# A nanobody against dihydroneopterin aldolase

The target was dihydroneopterin aldolase from a Verrucomicrobiota bacterium.

Target sequence: MSELENDLIEIKGLGVASRMGVPDDERAVAQRLELDVWMWPERGFLGLGDELGGTVDYGAVAERCREVAGERERRLIETLAEEVAEVLLAGWRLRAVRVTVRKFILADCGSVAVTVERGAGSRESR

Starting nanobody, numbered sequentially along the chain: QVQLQESGGGLVQPGGSLRLSCAASGFTSGINIYGWFRQAPGKEREFVAASWLIVPFTNYADSVKGRFTISTDNAKNTVYLQMNSLNSGDTAVYYCAAWVYVAGGGYYGGLRAYWGQGTQVTVSS

In silico complex, binder last:
């Protein structure tokens, strides 16, 4: 158990507007998706000294997620999840992220969702 | 048979108001989204407003925000567009649309749009 190394910032239920879906008709109107984002910062919370400079601005993260979701059409929620993870790892000092994208398309279930997990090193490996 | 029927269009003076209605019939599964689009002569059809029914969410084109209000009466399978403070730029044929989930048959399922025939709104001084 390394609680300082496992410190986590979590955004749950972030609403975004996105033109999403395989059929052209589906992308003709923005639909509401929800994102959950888990961020493991490079440094834990101990030693921050109650200062903003050492932590992740989760308000800025939320806004960036909304921008990514809304800036272009996509066919697959998998693609949005991958792109959000990539943007967060590039823009903040994070060891890892987990991103869930929820789509509310089936009336008889709560949602359909995909989840990606990516670490800072995994993206550079091929 | 799936049908969307608009009503409430007409001629109105600048600054006036109209309320459009659209009755949906023949849908056997729930409607996910109601929408209003419009098309002026010589222009492409453009988005006006949408209302998502599974989780509350409304969205408006910037040009109508604050002036138009979309609403629904699910008991009547009807969507409305209240249009206030109308100006000449609002002159168009207004189309009702509904999105319904259709299974994909080997691909992802998705939403399919069904469209009404349109109702003319003319704002004229």

All structures and effects on binding described here were computed, and none has been tested by experiment.

## CDR3 and the target's loops

The first swap was Tyr101Leu in CDR3, where the tyrosine had rested against the target's Ile105 and Leu106. Compared with the parent sequence, the variant showed a predicted loss of affinity. Leucine kept those partners and reached Ala107, but the binder lost hydrogen bonds from Asn32 to the target's Ile105 backbone and from the Leu111 backbone to the target's Glu26. The larger ring may have helped position the binder for these bonds.

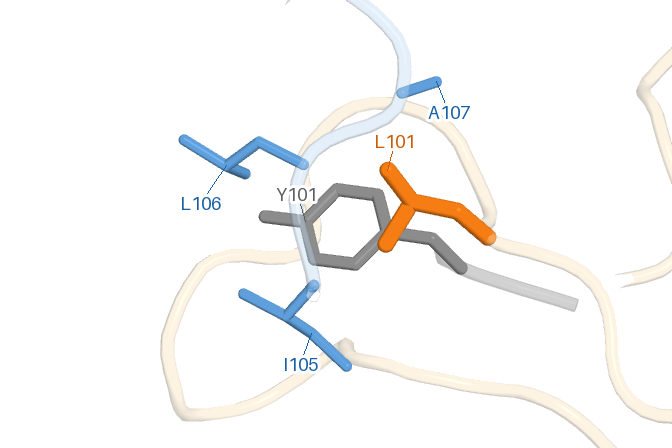
Tyr101Leu beside Ile105, Leu106 and Ala107, with the old side chain in gray, the new one in orange and target residues in blue. The close-ups each come from a single predicted structure, whose polar contacts are dashed; the text follows the consensus of the predictions, so the two can differ.

Next came Pro56Gln, Tyr108Asp and Leu111Ile. Pro56 had grazed the target's Arg32, Tyr108 had lain against Val22 and Leu76 while hydrogen-bonding to Glu78, and Leu111 had contacted Glu26 and Ile105. So edited, the binder was expected to bind far less strongly, and it had no reliable docked position. A carboxylate would plausibly suit that hydrophobic patch and nearby glutamate poorly, though no swap was isolated.

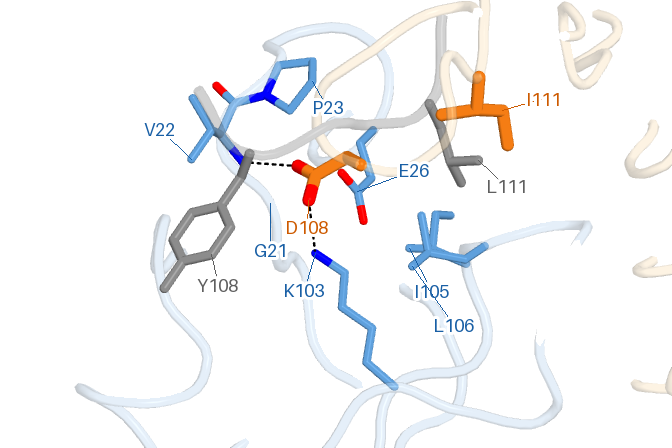
Leu111Ile and Tyr108Asp with target residues including Val22, Pro23, Glu26 and Ile105.

## The target's strands and the Pro23 loop

Phe57Trp, Gly104Ser and Arg112His were tried together. In CDR2, Phe57 had covered the target's Gln31 and Arg32; in CDR3, Gly104 had no persistent partner and Arg112 had leaned on Pro23. The prediction was a better binder, and this became the parent sequence. Trp57 extended the coverage to Ala17 and Ala30, while Ser104 made no lasting contact and His112 only brushed Asp25. The broader indole surface was the likeliest contributor, although the credit could not be divided.

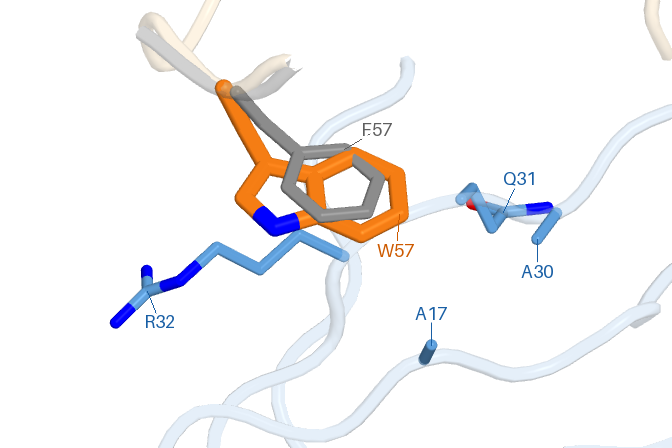
Phe57Trp against the target's Ala17, Ala30, Gln31 and Arg32.

Gly110Ser added a side chain where the binder's glycine had skimmed the target's Pro23, Glu26 and Ile105. Relative to the parent sequence, computed affinity fell. Serine packed against Pro23 but no longer approached the other two, suggesting that this stretch of CDR3 needed glycine's small size or backbone freedom.

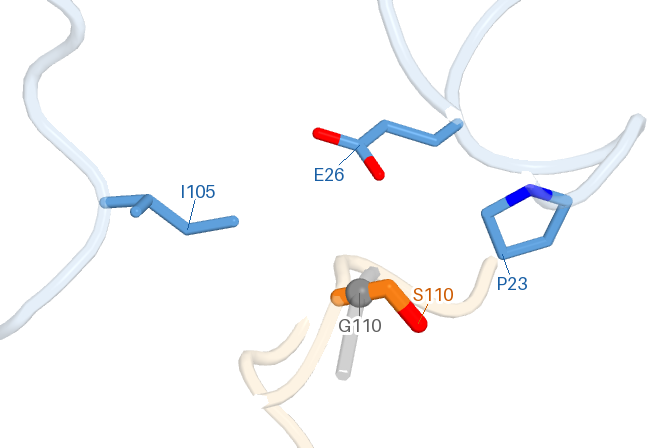
Gly110Ser near the target's Pro23, Glu26 and Ile105.

Another variant combined Trp57Tyr, Tyr108Asn and Gly110Leu. These altered the ring spanning the target's Ala17 and Ala30 to Arg32, the ring on Val22 and Leu76, and the glycine near Pro23. With these swaps the binder was predicted to bind much more weakly, and no convincing complex emerged. Shrinking both aromatics while crowding the glycine site offered several possible causes.

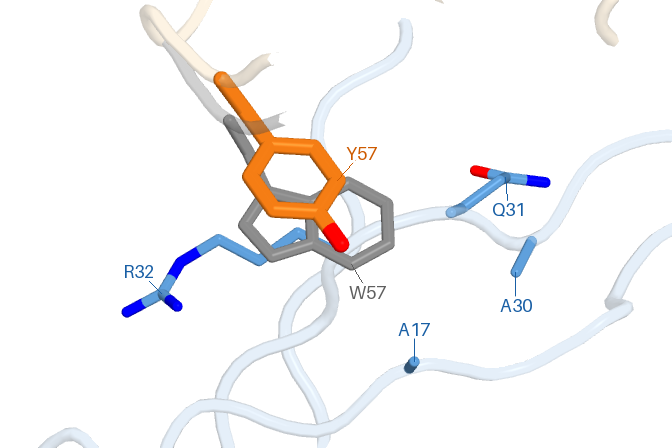
Trp57Tyr beside the target's Ala17, Ala30, Gln31 and Arg32.

## Around the target's Glu26 and Ile105

Leu111Tyr, His112Lys and Ala113Val changed consecutive CDR3 residues. Leu111 had packed on the target's Glu26 and Ile105, His112 had brushed Asp25, and Ala113 had sat against Asp25. The backbones of Leu111 and Ala113 had also hydrogen-bonded to Glu26 and Asp25, respectively. The modelled verdict was a worse binder. Lys112 and Val113 preserved their predecessors' contacts, but Tyr111 lost the backbone bond. The binder's Asn32 also released Ile105, and its Ile54 left Phe104. Perhaps the bulkier tyrosine displaced the loop, though it was not tested alone.

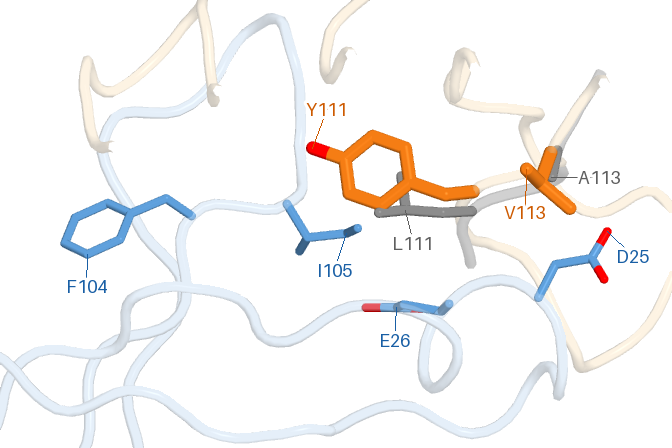
Leu111Tyr and Ala113Val with the target's Asp25, Glu26, Phe104 and Ile105.

In CDR1, Asn32Phe replaced the amide that had hydrogen-bonded to the target's Ile105 backbone. This variant showed lower predicted affinity than the parent sequence. The ring packed on Ile105 but could not supply the bond, and the binder's Ile54 lost contact with Phe104. The added bulk may have disturbed the neighbouring CDR2 packing.

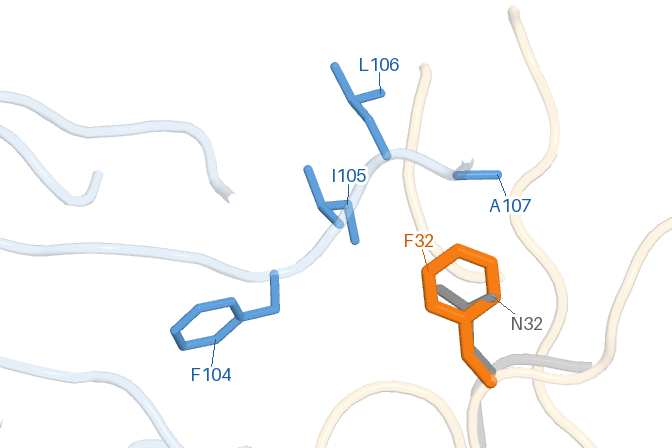
Asn32Phe beside the target loop from Phe104 to Ala107.

Ala103Ser changed a CDR3 residue with no regular target partner. The edited binder was expected to bind about as strongly, and the swap was not kept. Serine likewise stayed off the target, which probably explained the tolerance, although the binder's His112 now settled against Pro23.

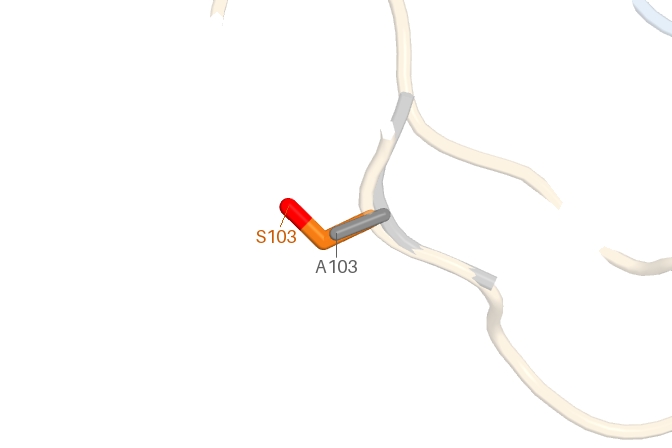
Ala103Ser, with no target residue close enough to be drawn.

Val55Phe enlarged a CDR2 side chain that had touched the target's Phe104. It came out as a probably better binder in the prediction and became the parent sequence. The new ring reached Ile105 and Leu106 as well as Phe104. Elsewhere in the binder, framework Phe47 met Val29, Trp52 hydrogen-bonded to the Ala30 backbone, and Ile54 moved from Phe104 to Ala107. The gain may have come from this wider resettling as much as from the ring. Asn32 lost its hydrogen bond, so that bond was apparently dispensable.

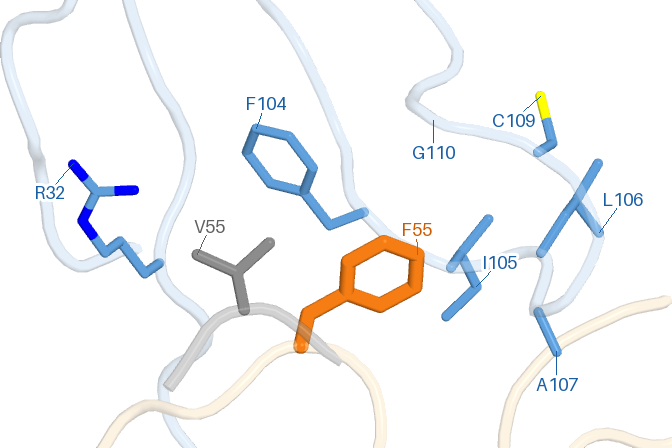
Val55Phe with target residues including Phe104, Ile105 and Leu106.

## CDR3 from the target's Val22 to Val29

Tyr107Gln, Tyr108Ile and Gly109Phe altered a segment of the binder in which only Tyr108 steadily touched the target, now just at Val22. Against the parent sequence, predicted affinity was essentially unchanged, and the swaps were left behind. Ile108 packed on Val22 and Pro23, Phe109 grazed Pro23, and Gln107 made no lasting contact. An aliphatic side chain therefore seemed able to serve this nonpolar patch, at least with these neighbours.

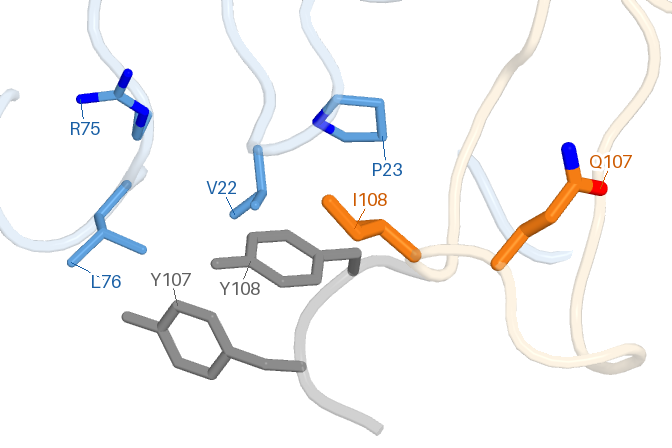
Tyr108Ile and Tyr107Gln near the target's Val22, Pro23, Arg75 and Leu76.

The next variant carried Trp57Ala, Trp99Arg and His112Tyr. Trp57 had spanned the target's strands, Trp99 had packed on Val29 and hydrogen-bonded to the Asp25 backbone, and His112 had rested on Pro23. Together the swaps were predicted to weaken binding greatly, leaving no dependable pose. Removing both indoles probably cost too much buried surface, and arginine would be a poor partner for valine.

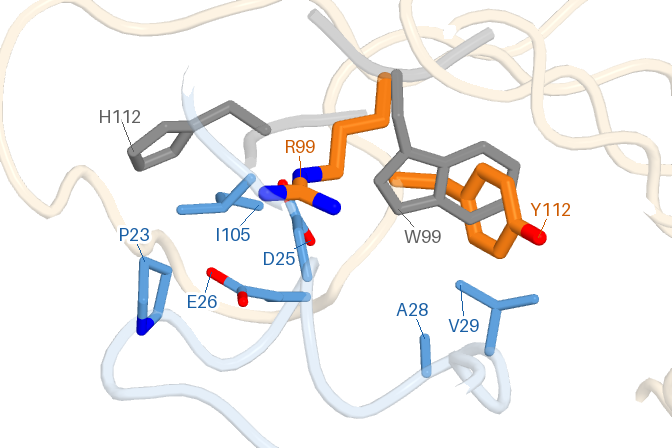
Trp99Arg and His112Tyr laid onto the earlier design's pose, near the target's Pro23, Asp25, Glu26 and Val29.

Ala113Val was then tried alone, at the residue that packed on the target's Asp25 and bonded to it through the binder's backbone. The calculation suggested a neutral change, and the parent sequence stayed. Valine retained both interactions, as one would expect when a main-chain bond does the work. This also made it an unlikely cause of the earlier loss alongside Leu111Tyr and His112Lys.

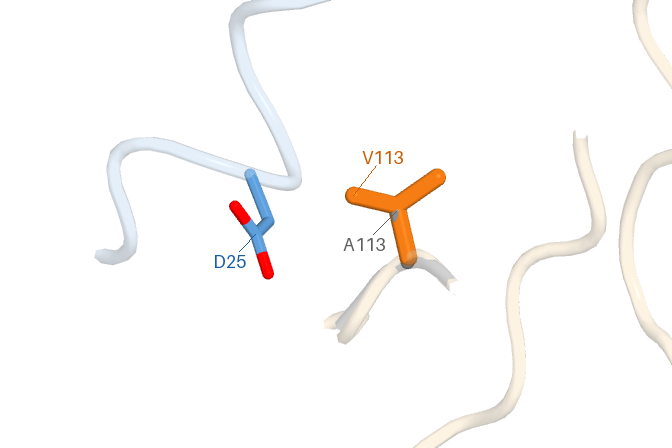
Ala113Val beside the target's Asp25.

## CDR2 and the surface around the target's Val29

Phe55Gly, Trp57Phe and Trp99Tyr reduced the binder's rings on the target's Phe104 loop, its strands and its Asp25–Val29 stretch, respectively. In comparison with the parent sequence, the variant showed a large computed loss of affinity. Gly55 scarcely reached Phe104, Phe57 gave up Ala17 and Ala30, and Tyr99 touched Asp25 and Val29 without the hydrogen bond. The cost probably accumulated across these sites, despite new packing of the binder's Trp52 on Ala30.

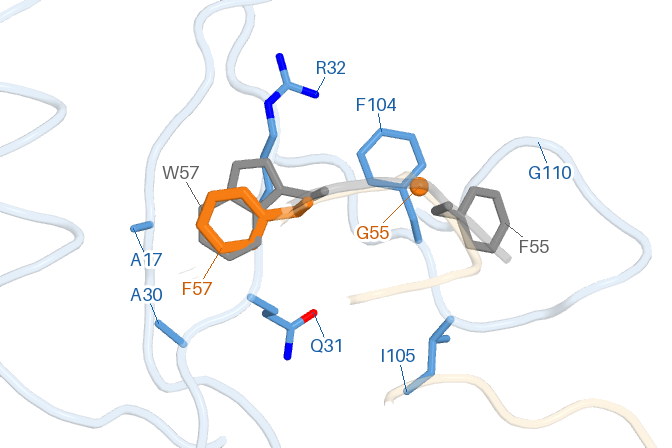
Trp57Phe and Phe55Gly with target residues including Ala17, Gln31, Arg32 and Phe104.

Trp57Phe appeared again with Trp99Ala and His112Ile, changing the binder's contacts with the strands, with Asp25 and Val29, and with Pro23. This binder was expected to bind far less strongly and could not be placed with confidence. The starting design had docked with Phe57, so suspicion fell more on stripping away the Trp99 ring, although His112Ile could have contributed.

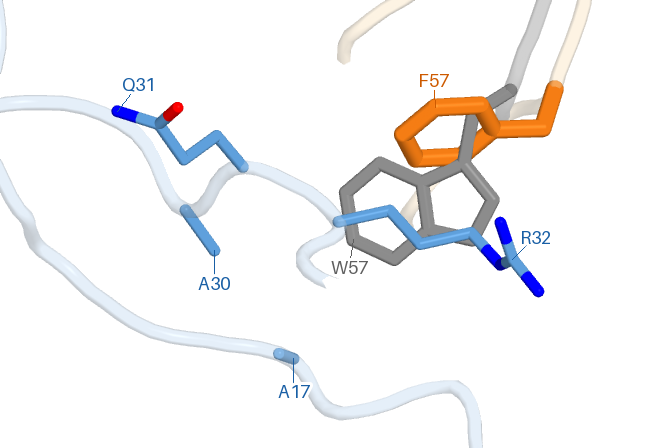
Trp57Phe laid onto the earlier design's pose, beside the target's Ala17, Ala30, Gln31 and Arg32.

Ile33Ala, Phe55Val and Ala113Val came next. In CDR1, Ile33 had only brushed the target's Val29, while Phe55 had covered Phe104 to Leu106 and Ala113 had held Asp25. The prediction was a better binder, which became the parent sequence. Ala33 made no steady contact, Val55 touched only Phe104, and Val113 kept the Asp25 interactions. Meanwhile the binder's Trp52 gained packing on Val29 and Ala30. Trimming residue 33 may have made room for that ring, making a large residue 55 unnecessary, but neither idea was tested separately.

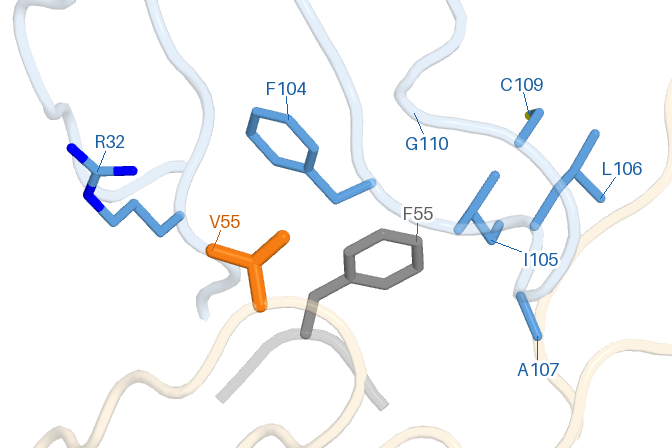
Phe55Val with target residues including Phe104, Ile105 and Leu106.

Trp52Tyr was combined with Tyr108Arg and Gly110Tyr. Trp52 had lain along the target's Val29, Ala30 and Gln31 and bonded to the Ala30 backbone, Tyr108 had touched Val22, and Gly110 had skimmed Pro23, Glu26 and Ile105. Predicted affinity dropped far below that of the parent sequence, with no credible binding pose. Losing the indole, putting charge beside Val22 and filling the glycine site could each have contributed.

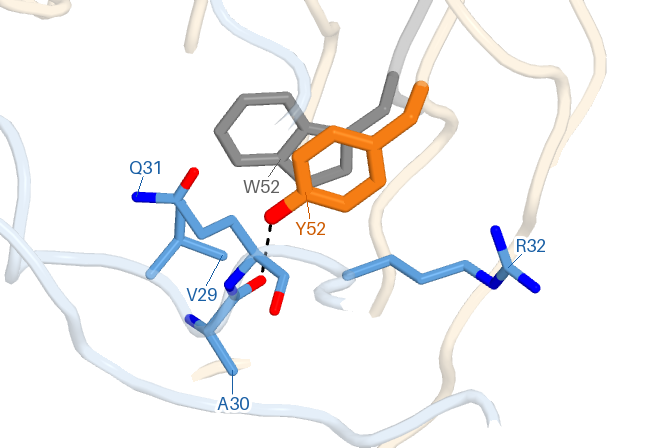
Trp52Tyr beside the target's Val29, Ala30, Gln31 and Arg32.

## What this target wants from a binder

The best design was the Ile33Ala, Phe55Val and Ala113Val variant, which inherited Phe57Trp, Gly104Ser and Arg112His. It had a confidently modelled interface and was predicted to bind far better than the starting nanobody.

Final sequence: QVQLQESGGGLVQPGGSLRLSCAASGFTSGINAYGWFRQAPGKEREFVAASWLIVPWTNYADSVKGRFTISTDNAKNTVYLQMNSLNSGDTAVYYCAAWVYVASGGYYGGLHVYWGQGTQVTVSS

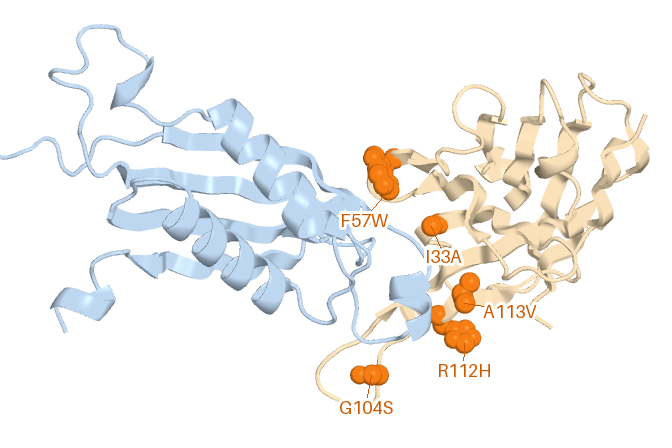
The final complex, with the target in pale blue, the binder in pale orange and side chains that differ from the start as orange spheres.

The predictions favored broad aromatic packing anchored by hydrogen bonds involving backbone atoms. The binder's Trp52 and Trp99 packed on the target's Val29, as did Phe47, and bonded to the main chain at Ala30 and Asp25, while Trp57 covered Ala17, Gln31 and Arg32. Every variant replacing one of these tryptophans fared far worse, though always with other swaps present.

On the target's Phe104–Ala107 loop, the models favored the binder's Tyr101, Ile54 and either valine or phenylalanine at 55. Leu111 and a small nonpolar residue at 113 suited the backbone bonds to Glu26 and Asp25, while position 108 accepted tyrosine or isoleucine against Val22. The predictions argued against a side chain at 110, leucine at 101 and phenylalanine at 32 and, less directly, against charged or small polar residues at 108.